# Substitutions in an antibody Fv against antibiotic biosynthesis monooxygenase

The target is antibiotic biosynthesis monooxygenase from Alteromonadaceae.

Target sequence: MYIVTVKFLINEGQMQAFMPAMLKQAEDSLSNEEACTVFDVAVSENNPNLVFLYEIYNSKADFEYHLETEHFKTFSDRVGPLVADKQVECFHLQK

Starting Fv, numbered sequentially along each chain: VH: QVQLVESGGGVVQPGRSLRLSCAASGFDFEDHNIHWVRQAPGKGLEWVAVISGGGDRQYSVDSVKGRFTISRDNSKNTLFLQMNSLRAEDTAVYYCAKLGEDVEEMLGLAVWGQGTTVTVSS VL: QSVLTQPPSVSAAPGQKVTISCSGSSSNFGKSFMSWYQQLPGTAPKLLIYDDNKRASGIPDRFSGSKSGTSTTLGITGLQTGDEADYYCGTKDDKKKRRVFGGGTKLTVL

Computed backbone of the complex, before any changes:
């Protein structure tokens, strides 16, 4: 199991455009990728412009597949101008 | 230190078979989808096949479907291409390739071997 | 089958700028990330640009990628004789589960 965490810092005033696209990407990943088993989207308690993703794939290779899908490209292009910063961290699940 | 090294190329007659190998080192082999890409003399790059990290999914270009089989042995960190019923148009340098190790390079084939040459001639 | 179209050749003098175009004719063009590869004579391809416009590790900033509509462009400034090579664009055709390369562009530095 391969865990991916993402933190998006959203540009001021852009959350209303960002969140619908983000939720569609989560739904598209879960429905179109058998190997994507978890895709959680959360907003920071202390910063309303900070969005956290918690994603689980069966393997790192399945995450490689995810990054090359049409739905990911569509999402990435749509939200790129809305995001001030993006941080990605990846983990191998041990338990 | 991430490396892919191809071997097994040679000169063969049409209709014969060859098995190419790609030895991997410096990374967790089973975590990666691995590709074969070929280049005919004086021609451009042609993608040939990919195999998933676990080996459970394989895809190939239509021109080799039914003739070439991609496989892997994760215990030996080795990728294979079994090429049957070889034709003159299969003459090429064959490369194995993979995406990069970090997330910034995962969207392109960042790691390539040096290639192994297959010549199919009568 | 998706076809990525590149000019077969381009040329420019040392120190000049050159651009190499890549355009697709398939319904899937622009729905996958574009990459660019340099192939020096007698060597394996080398990744230059990924994710449409990001430079791979170790690639100098005189190489750039851009995307507009159904086309993508590799830009090279401050041309050096060592830049003489073949250049390929590439992408994934997600519907057909395969990768596609352009036909290649030979860059000559005169």
């Amino acid at each position: 199991m391969y865990i991916v965490t993402v933190k998006f810092l959203i540009n001021e005033g852009q959350m209303q455009a960002f969140m619908p696209a983000m939720l569609k990407q989560a739904e598209d990943s879960l429905s179109n990728e058998e190997a994507c088993t978890v895709f959680d989207v959360a907003v920071s308690e202390n910063n309303p412009n900070l969005v956290f993703l918690y994603e689980i794939y069966n393997s790192k290779a399945d995450f490689e597949y995810h990054l090359e899908t049409e739905h990911f490209k569509t999402f990435s292009d749509r939200v790129g101008p809305l995001v001030a910063d993006k941080q990605v961290e990846c983990f191998h699940l041990q338990k | 230190q991430v490396q892919l090294v191809e071997s097994g190329g040679g000169v063969v007659q049409p209709g014969r078979s060859l098995r190419l190998s790609c030895a991997a080192s410096g990374f967790d082999f089973e975590d990666h989808n691995i590709h074969w890409v070929r280049q005919a003399p004086g021609k451009g790059l042609e993608w040939v096949a990919v195999i998933s990290g676990g080996g459970d999914r394989q895809y190939s270009v239509d021109s080799v479907k039914g003739r070439f089989t991609i496989s892997r042995d994760n215990s030996k960190n080795t990728l294979f291409l079994q090429m049957n019923s070889l034709r003159a148009e299969d003459t090429a340098v064959y490369y194995c390739a993979k995406l990069g190790e970090d997330v910034e390079e995962m969207l392109g084939l960042a790691v390539w071997g040096q290639g192994t040459t297959v010549t199919v001639s009568s | 089958q998706s076809v990525l179209t590149q000019p077969p050749s381009v040329s420019a003098a040392p120190g000049q700028k050159v651009t190499i175009s890549c355009s697709g004719s398939s319904s899937n063009f622009g729905k996958s990330f574009m990459s660019w590869y340099q192939q020096l004579p007698g060597t394996a391809p080398k990744l230059l640009i990924y994710d449409d416009n990001k430079r791979a590790s170790g690639i100098p900033d005189r190489f750039s990628g851009s995307k507009s509509g159904t086309s993508t462009t590799l830009g090279i400034t401050g041309l050096q004789t060592g830049d003489e090579a073949d250049y390929y664009c590439g992408t994934k055709d997600d519907k057909k589960k395969r990768r596609v390369f352009g036909g290649g562009t030979k860059l000559t530095v005169l």

Every structure and outcome described here is computed, and none has been confirmed by experiment.

## 1. VL Arg99 to Gly

Changing VL Arg99 to Gly in CDR-L3 is predicted to impair binding severely. The arginine forms a salt bridge with target Glu68, whereas the mutant cannot be placed reliably on the target. Glycine has no side chain to pair with that carboxylate, a likely cause. The starting Fv remains the template, the best design so far and the basis for the next mutant.

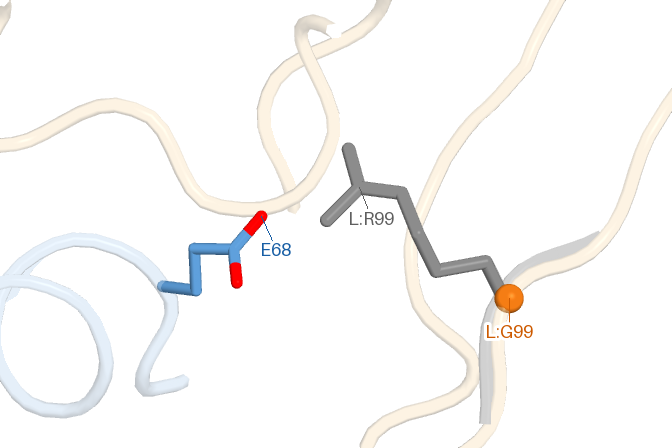
VL Arg99 (gray) to Gly (orange), overlaid on the template's pose, with target Glu68 in blue. In every panel, a dashed line is a polar contact in that particular model; some don't hold up in repeat predictions, and the text doesn't count them.

## 2. VH Glu101 to Lys and VL Lys97 to Pro

Combining VH Glu101 to Lys with VL Lys97 to Pro ranks far worse. In the template, Glu101 in CDR-H3 makes a salt bridge and a backbone hydrogen bond with target Lys60, while Lys97 in CDR-L3 lies against target Tyr65 and hydrogen-bonds to it. The mutant has no dependable pose, and the charge reversal, the rigid proline or both could be responsible.

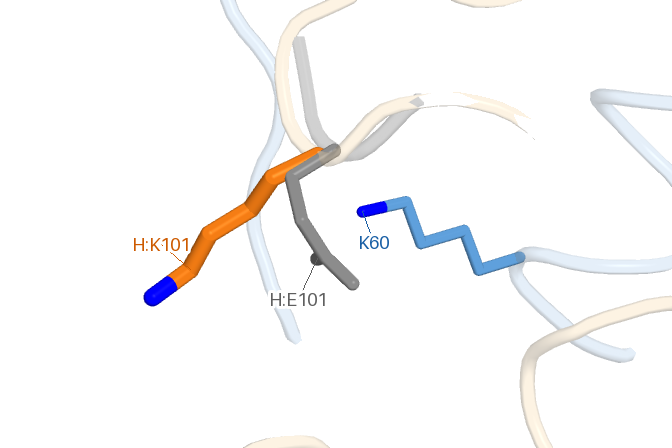
VH Glu101 to Lys beside target Lys60.

## 3. VL Phe33 to Val and VL Asp94 to Glu

VL Phe33 to Val with VL Asp94 to Glu underperforms badly in silico. Phe33 in CDR-L1 rests on target Phe72 and Lys73. Asp94 in CDR-L3 contacts target Thr69 and Glu70, hydrogen-bonding to the latter's backbone. Shrinking one side chain or lengthening the other could spoil the fit, but the mutant's placement is too uncertain to tell.

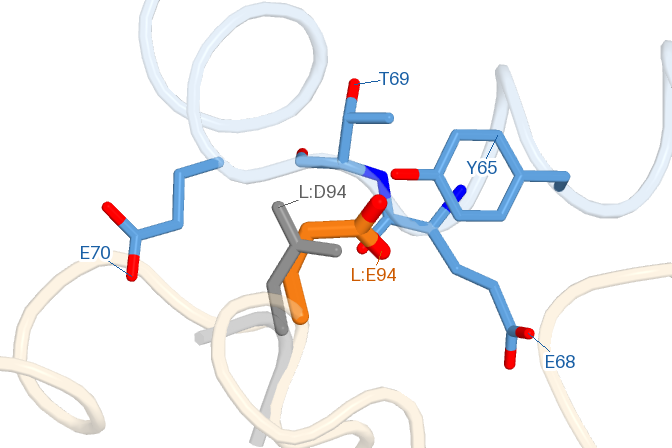
VL Asp94 to Glu, overlaid on the template's pose, with target Tyr65, Glu68, Thr69 and Glu70.

## 4. VH Asn33 to Asp

With VH Asn33 changed to Asp in CDR-H1, the Fv is predicted to bind much worse. Asn33 touches target Ala61 and hydrogen-bonds to its backbone, and no trustworthy complex emerges for the mutant. Aspartate has nearly the same shape, so the probable trouble is the loss of a hydrogen-bond donor or the added charge near an acidic helix.

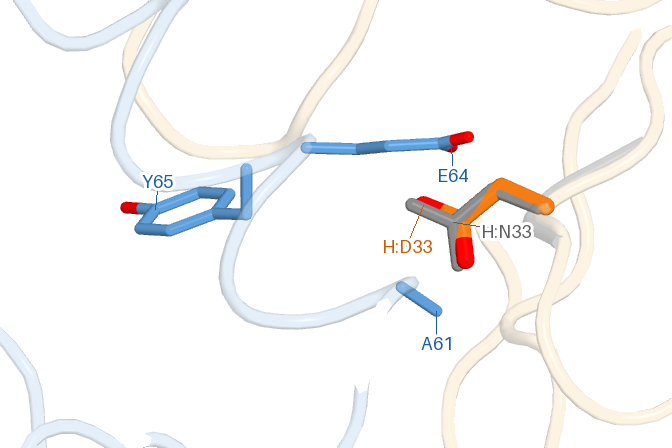
VH Asn33 to Asp, overlaid on the template's pose, with target Ala61, Glu64 and Tyr65.

## 5. VL Lys97 to Tyr

VL Lys97 to Tyr comes out far behind in the prediction. The lysine's packing and hydrogen bond with target Tyr65 give way to an unresolved binding mode. A stiff aromatic ring presumably cannot reproduce contacts made by a flexible chain tipped with an amine.

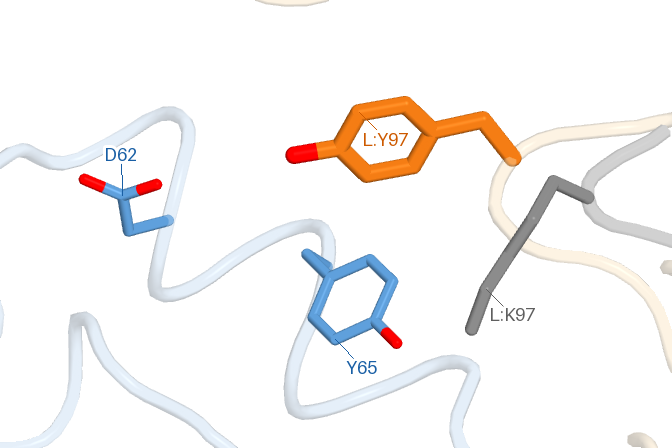
VL Lys97 to Tyr, overlaid on the template's pose, with target Asp62 and Tyr65.

## 6. VL Ser32 to Arg

The CDR-L1 substitution VL Ser32 to Arg ranks much worse. Serine only grazes target Glu68 and Lys73, yet the mutant finds no convincing pose. With so little contact to lose, the cost may come from what arginine adds, either bulk or positive charge near target Lys73.

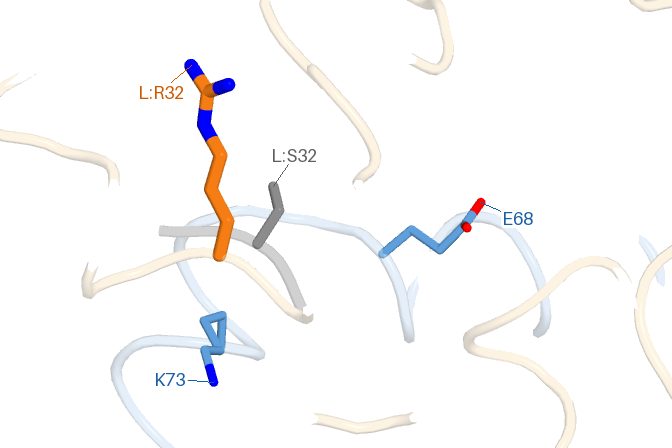
VL Ser32 to Arg, overlaid on the template's pose, with target Glu68 and Lys73.

## 7. VH Glu101 to Arg

VH Glu101 to Arg leaves predicted binding about the same. The salt bridge with target Lys60 becomes a meeting of like charges, and a hydrogen bond to target Glu64 passes from VH His32 to VH Asn33. The bridge thus seems dispensable, which casts suspicion on the proline in mutant 2 without isolating it. The template keeps its glutamate.

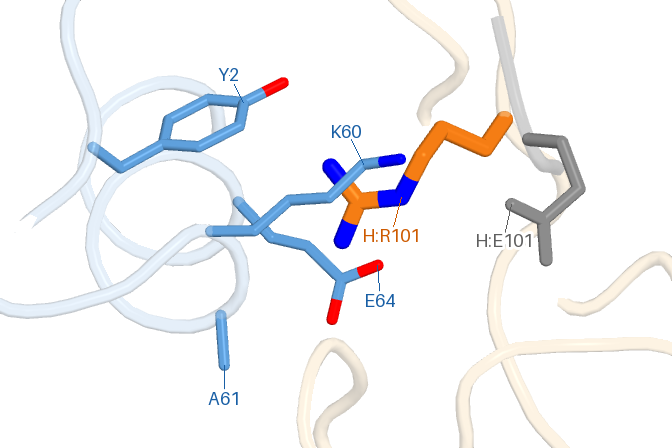
VH Glu101 to Arg with target Tyr2, Lys60, Ala61 and Glu64.

## 8. VL Lys92 to Trp

Changing VL Lys92 to Trp in CDR-L3 is predicted to improve binding greatly. Both residues lie against target Glu68, so the contacts alone do not explain the gain. The lysine makes no salt bridge there despite its charge, and a broad indole may cover the glutamate's nonpolar stem better. This mutant becomes the template.

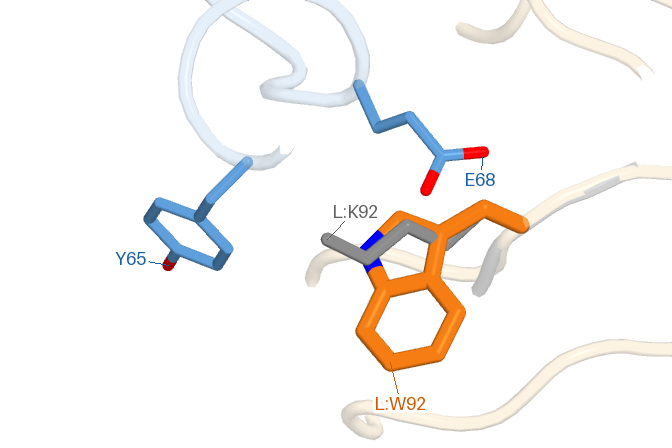
VL Lys92 to Trp with target Tyr65 and Glu68.

## 9. VL Arg99 to His

VL Arg99 to His underperforms the new template in silico. The salt bridge with target Glu68 disappears, and histidine finds no lasting partner. Also lost are the template's bridge from VH Glu105 to target Lys86 and the packing of VL Lys31 and Phe33 against target Glu70 and Phe72, respectively. Together with the glycine mutant, this suggests that the position needs both reach and positive charge.

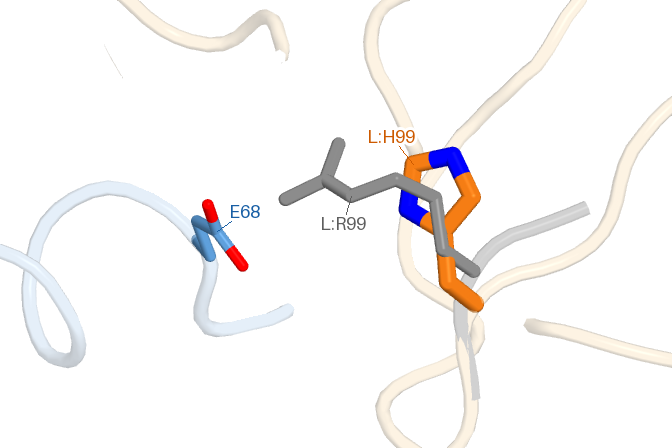
VL Arg99 to His beside target Glu68.

## 10. VL Asn28 to Ile

The CDR-L1 substitution VL Asn28 to Ile ranks better. Neither residue makes a persistent contact with the target. Nearby, VL Lys31 gains a salt bridge with target Glu70, while VH Glu105 loses its bridge with target Lys86. The benefit is probably indirect, perhaps through the shape of the loop. Ile28 joins Trp92 in the template.

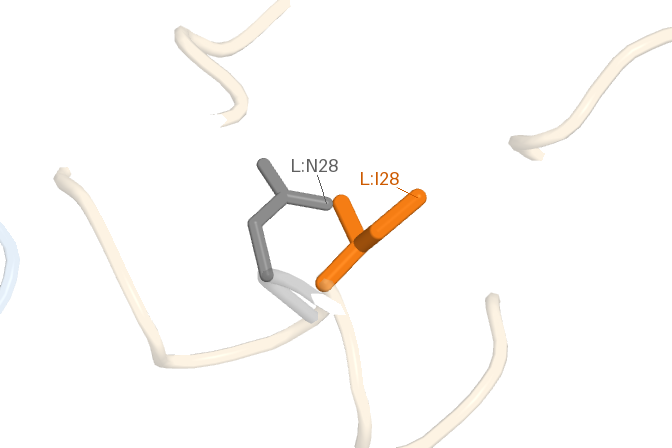
VL Asn28 to Ile, with no target residue near enough to draw.

## 11. VL Ser32 to Trp and VL Phe33 to Gln

Pairing VL Ser32 to Trp with VL Phe33 to Gln is predicted to impair binding. Tryptophan merely brushes target Lys73, offering no more contact than serine. Glutamine keeps the packing against target Lys73 but loses target Phe72. The missing aromatic contact is a plausible cause, though the two substitutions cannot be separated.

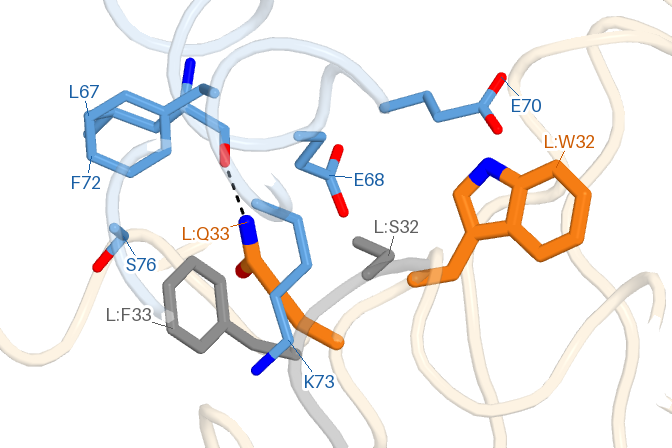
VL Ser32 to Trp and Phe33 to Gln, with target residues including Glu68, Phe72 and Lys73.

## 12. VH Glu101 to Asp and VH Asp102 to Ser

VH Glu101 to Asp with VH Asp102 to Ser, both in CDR-H3, comes out ahead in the prediction. Asp101 keeps the salt bridge with target Lys60, without the backbone hydrogen bond. Ser102 settles against target Phe63 and Glu64, whereas Asp102 has no stable contact.

Elsewhere, VH Leu99 reaches target Glu68, and VH Glu105 meets target Leu67 and regains its bridge with target Lys86, although VH His32 loses its hydrogen bond to target Glu64. Removing a negative charge may let the loop approach that glutamate, but the credit belongs to the pair. Both enter the template.

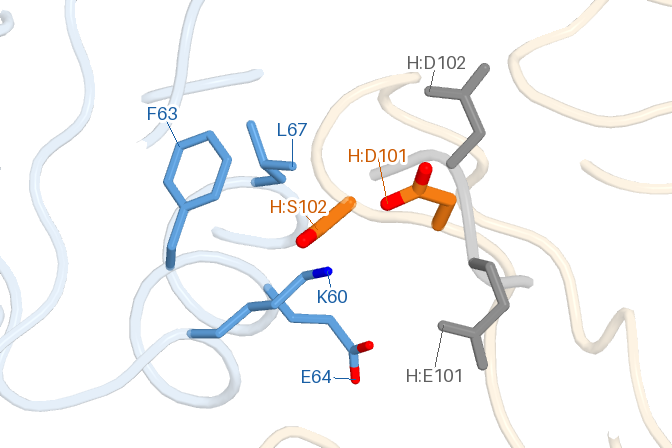
VH Glu101 to Asp and Asp102 to Ser, the earlier Fv overlaid on the new pose, with target Lys60, Phe63, Glu64 and Leu67.

## 13. VL Phe33 to Asp

With VL Phe33 changed to Asp, the Fv is predicted to bind worse. Aspartate still lies against target Lys73 and adds a salt bridge to it, and VL Lys95 gains packing with target Glu70. However, the contact with target Phe72 is gone. Ring against ring appears to be worth more than the new charge pair, consistent with the valine and glutamine mutants.

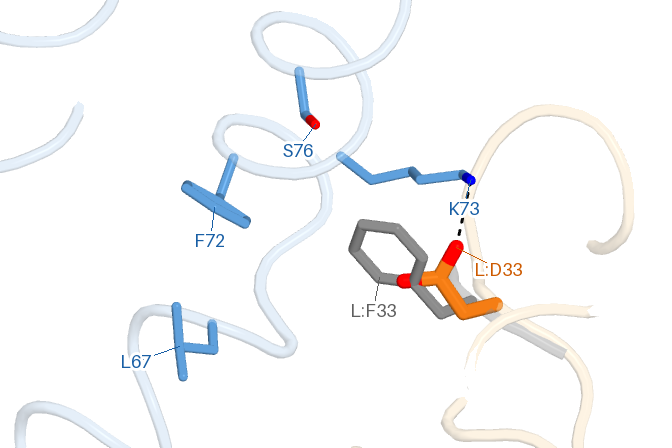
VL Phe33 to Asp with target Leu67, Phe72, Lys73 and Ser76.

## 14. VH Val103 to Ile and VH Glu105 to Lys

Together, VH Val103 to Ile and VH Glu105 to Lys in CDR-H3 rank worse. Isoleucine loses valine's contact with target Cys90. Lysine still touches target Leu67, but gives up the bridge to target Lys86 and brings a like charge near target Lys60. VH Ser102 also parts from target Phe63 and Glu64, and VH Leu107 from target Glu68. Either substitution could be unsettling the loop.

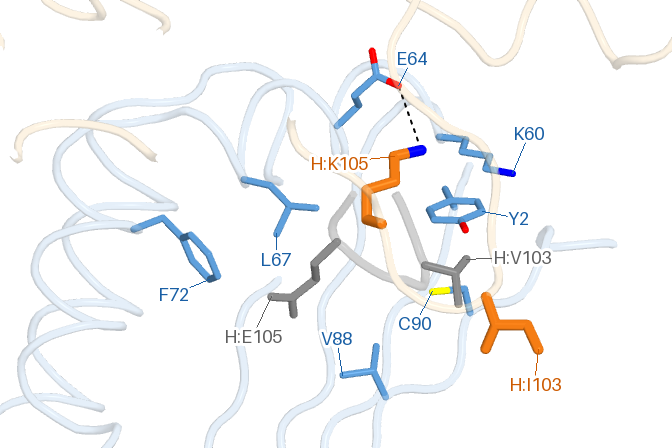
VH Val103 to Ile and Glu105 to Lys, with target residues including Lys60, Leu67 and Cys90.

## 15. VH Leu107 to Arg

VH Leu107 to Arg in CDR-H3 comes out roughly level in the prediction. Arginine contacts target Leu67 and Glu68 as leucine does, probably through its aliphatic stem. VH His32 and the backbone of VH Asn33 gain hydrogen bonds to target Glu64 without a clear net benefit, so the template is unchanged.

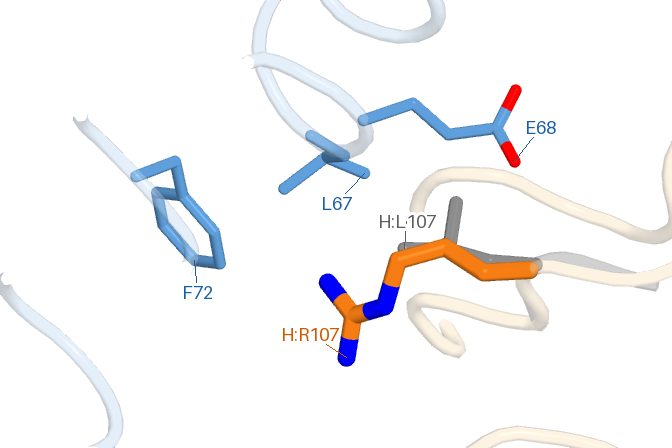
VH Leu107 to Arg with target Leu67, Glu68 and Phe72.

## 16. VH Glu105 to Ile

Changing VH Glu105 to Ile makes little difference in silico. Isoleucine trades the salt bridge with target Lys86 for broader packing across target Lys60, Phe63, Glu64 and Leu67, and VL Ser32 gains a hydrogen bond to the backbone of target Glu68. Meanwhile, VH Ser102 and Val103 lose their packing. Gains and losses seem to cancel, and the template retains Glu105.

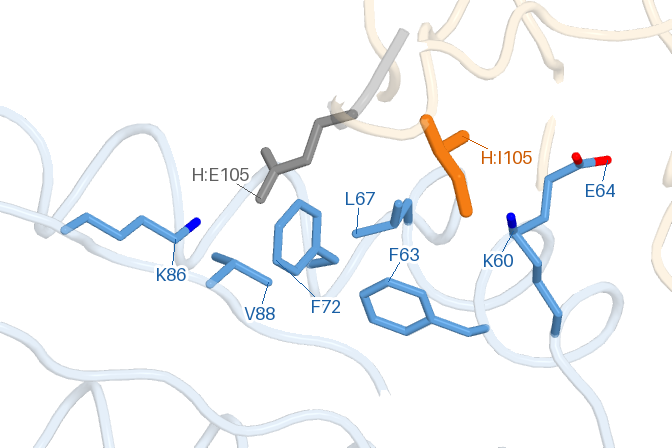
VH Glu105 to Ile, with target residues including Lys60, Phe63, Glu64, Leu67 and Lys86.

## 17. VL Asp52 to Glu

The CDR-L2 substitution VL Asp52 to Glu is predicted to impair binding. Glutamate preserves the salt bridge with target Lys73 and avoids aspartate's closeness to target Asp77, so local contacts do not explain the result. Farther away, VH His32 and Asn33 gain hydrogen bonds to target Glu64, but VH Ser102 and Glu105 lose their packing. The longer side chain may shift how the Fv sits.

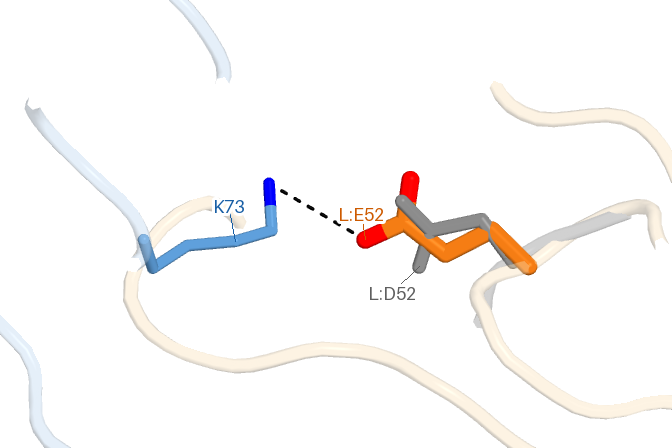
VL Asp52 to Glu beside target Lys73.

## The resulting design

Mutant 12 is the best overall, carrying VL Lys92 to Trp, VL Asn28 to Ile, VH Glu101 to Asp and VH Asp102 to Ser. It ranks far better than the start, and its interface is predicted with confidence.

Its sequence: VH: QVQLVESGGGVVQPGRSLRLSCAASGFDFEDHNIHWVRQAPGKGLEWVAVISGGGDRQYSVDSVKGRFTISRDNSKNTLFLQMNSLRAEDTAVYYCAKLGDSVEEMLGLAVWGQGTTVTVSS VL: QSVLTQPPSVSAAPGQKVTISCSGSSSIFGKSFMSWYQQLPGTAPKLLIYDDNKRASGIPDRFSGSKSGTSTTLGITGLQTGDEADYYCGTWDDKKKRRVFGGGTKLTVL

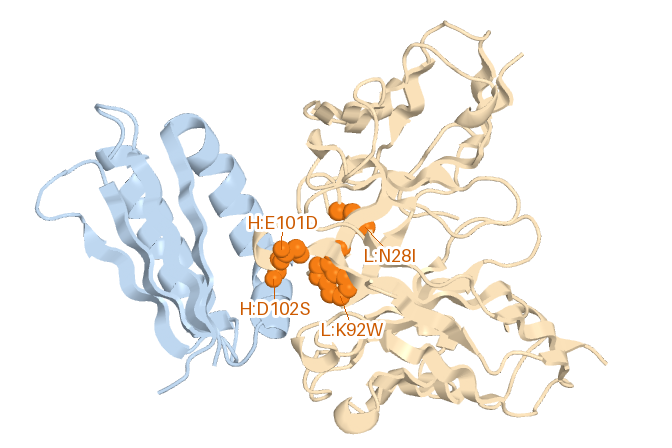
The whole final complex, with the target pale blue, the Fv pale orange and side chains that differ from the start as orange spheres.

## What this target wants from a binder

The predictions favor a binder that covers the mostly helical stretch from target Lys60 to Lys73. In VL, they favor arginine at 99 to pair with target Glu68, tryptophan at 92 to lie against it, lysine at 97 for target Tyr65, an aromatic ring at 33 for target Phe72, and the shorter acid at 52 for target Lys73. Isoleucine at VL 28 appears to help indirectly.

In VH, they favor a neutral amide at 33 by target Ala61, and aspartate and serine together at 101 and 102, facing target Lys60, Phe63 and Glu64. CDR-H3 allows some latitude, tolerating arginine at 101 or 107 and isoleucine at 105.

The computed results argue against shortening VL Arg99, putting bulk at VL 32 or making either chain's residue 33 acidic. Even a conservative substitution or an added salt bridge can accompany weaker predicted binding when existing packing is lost.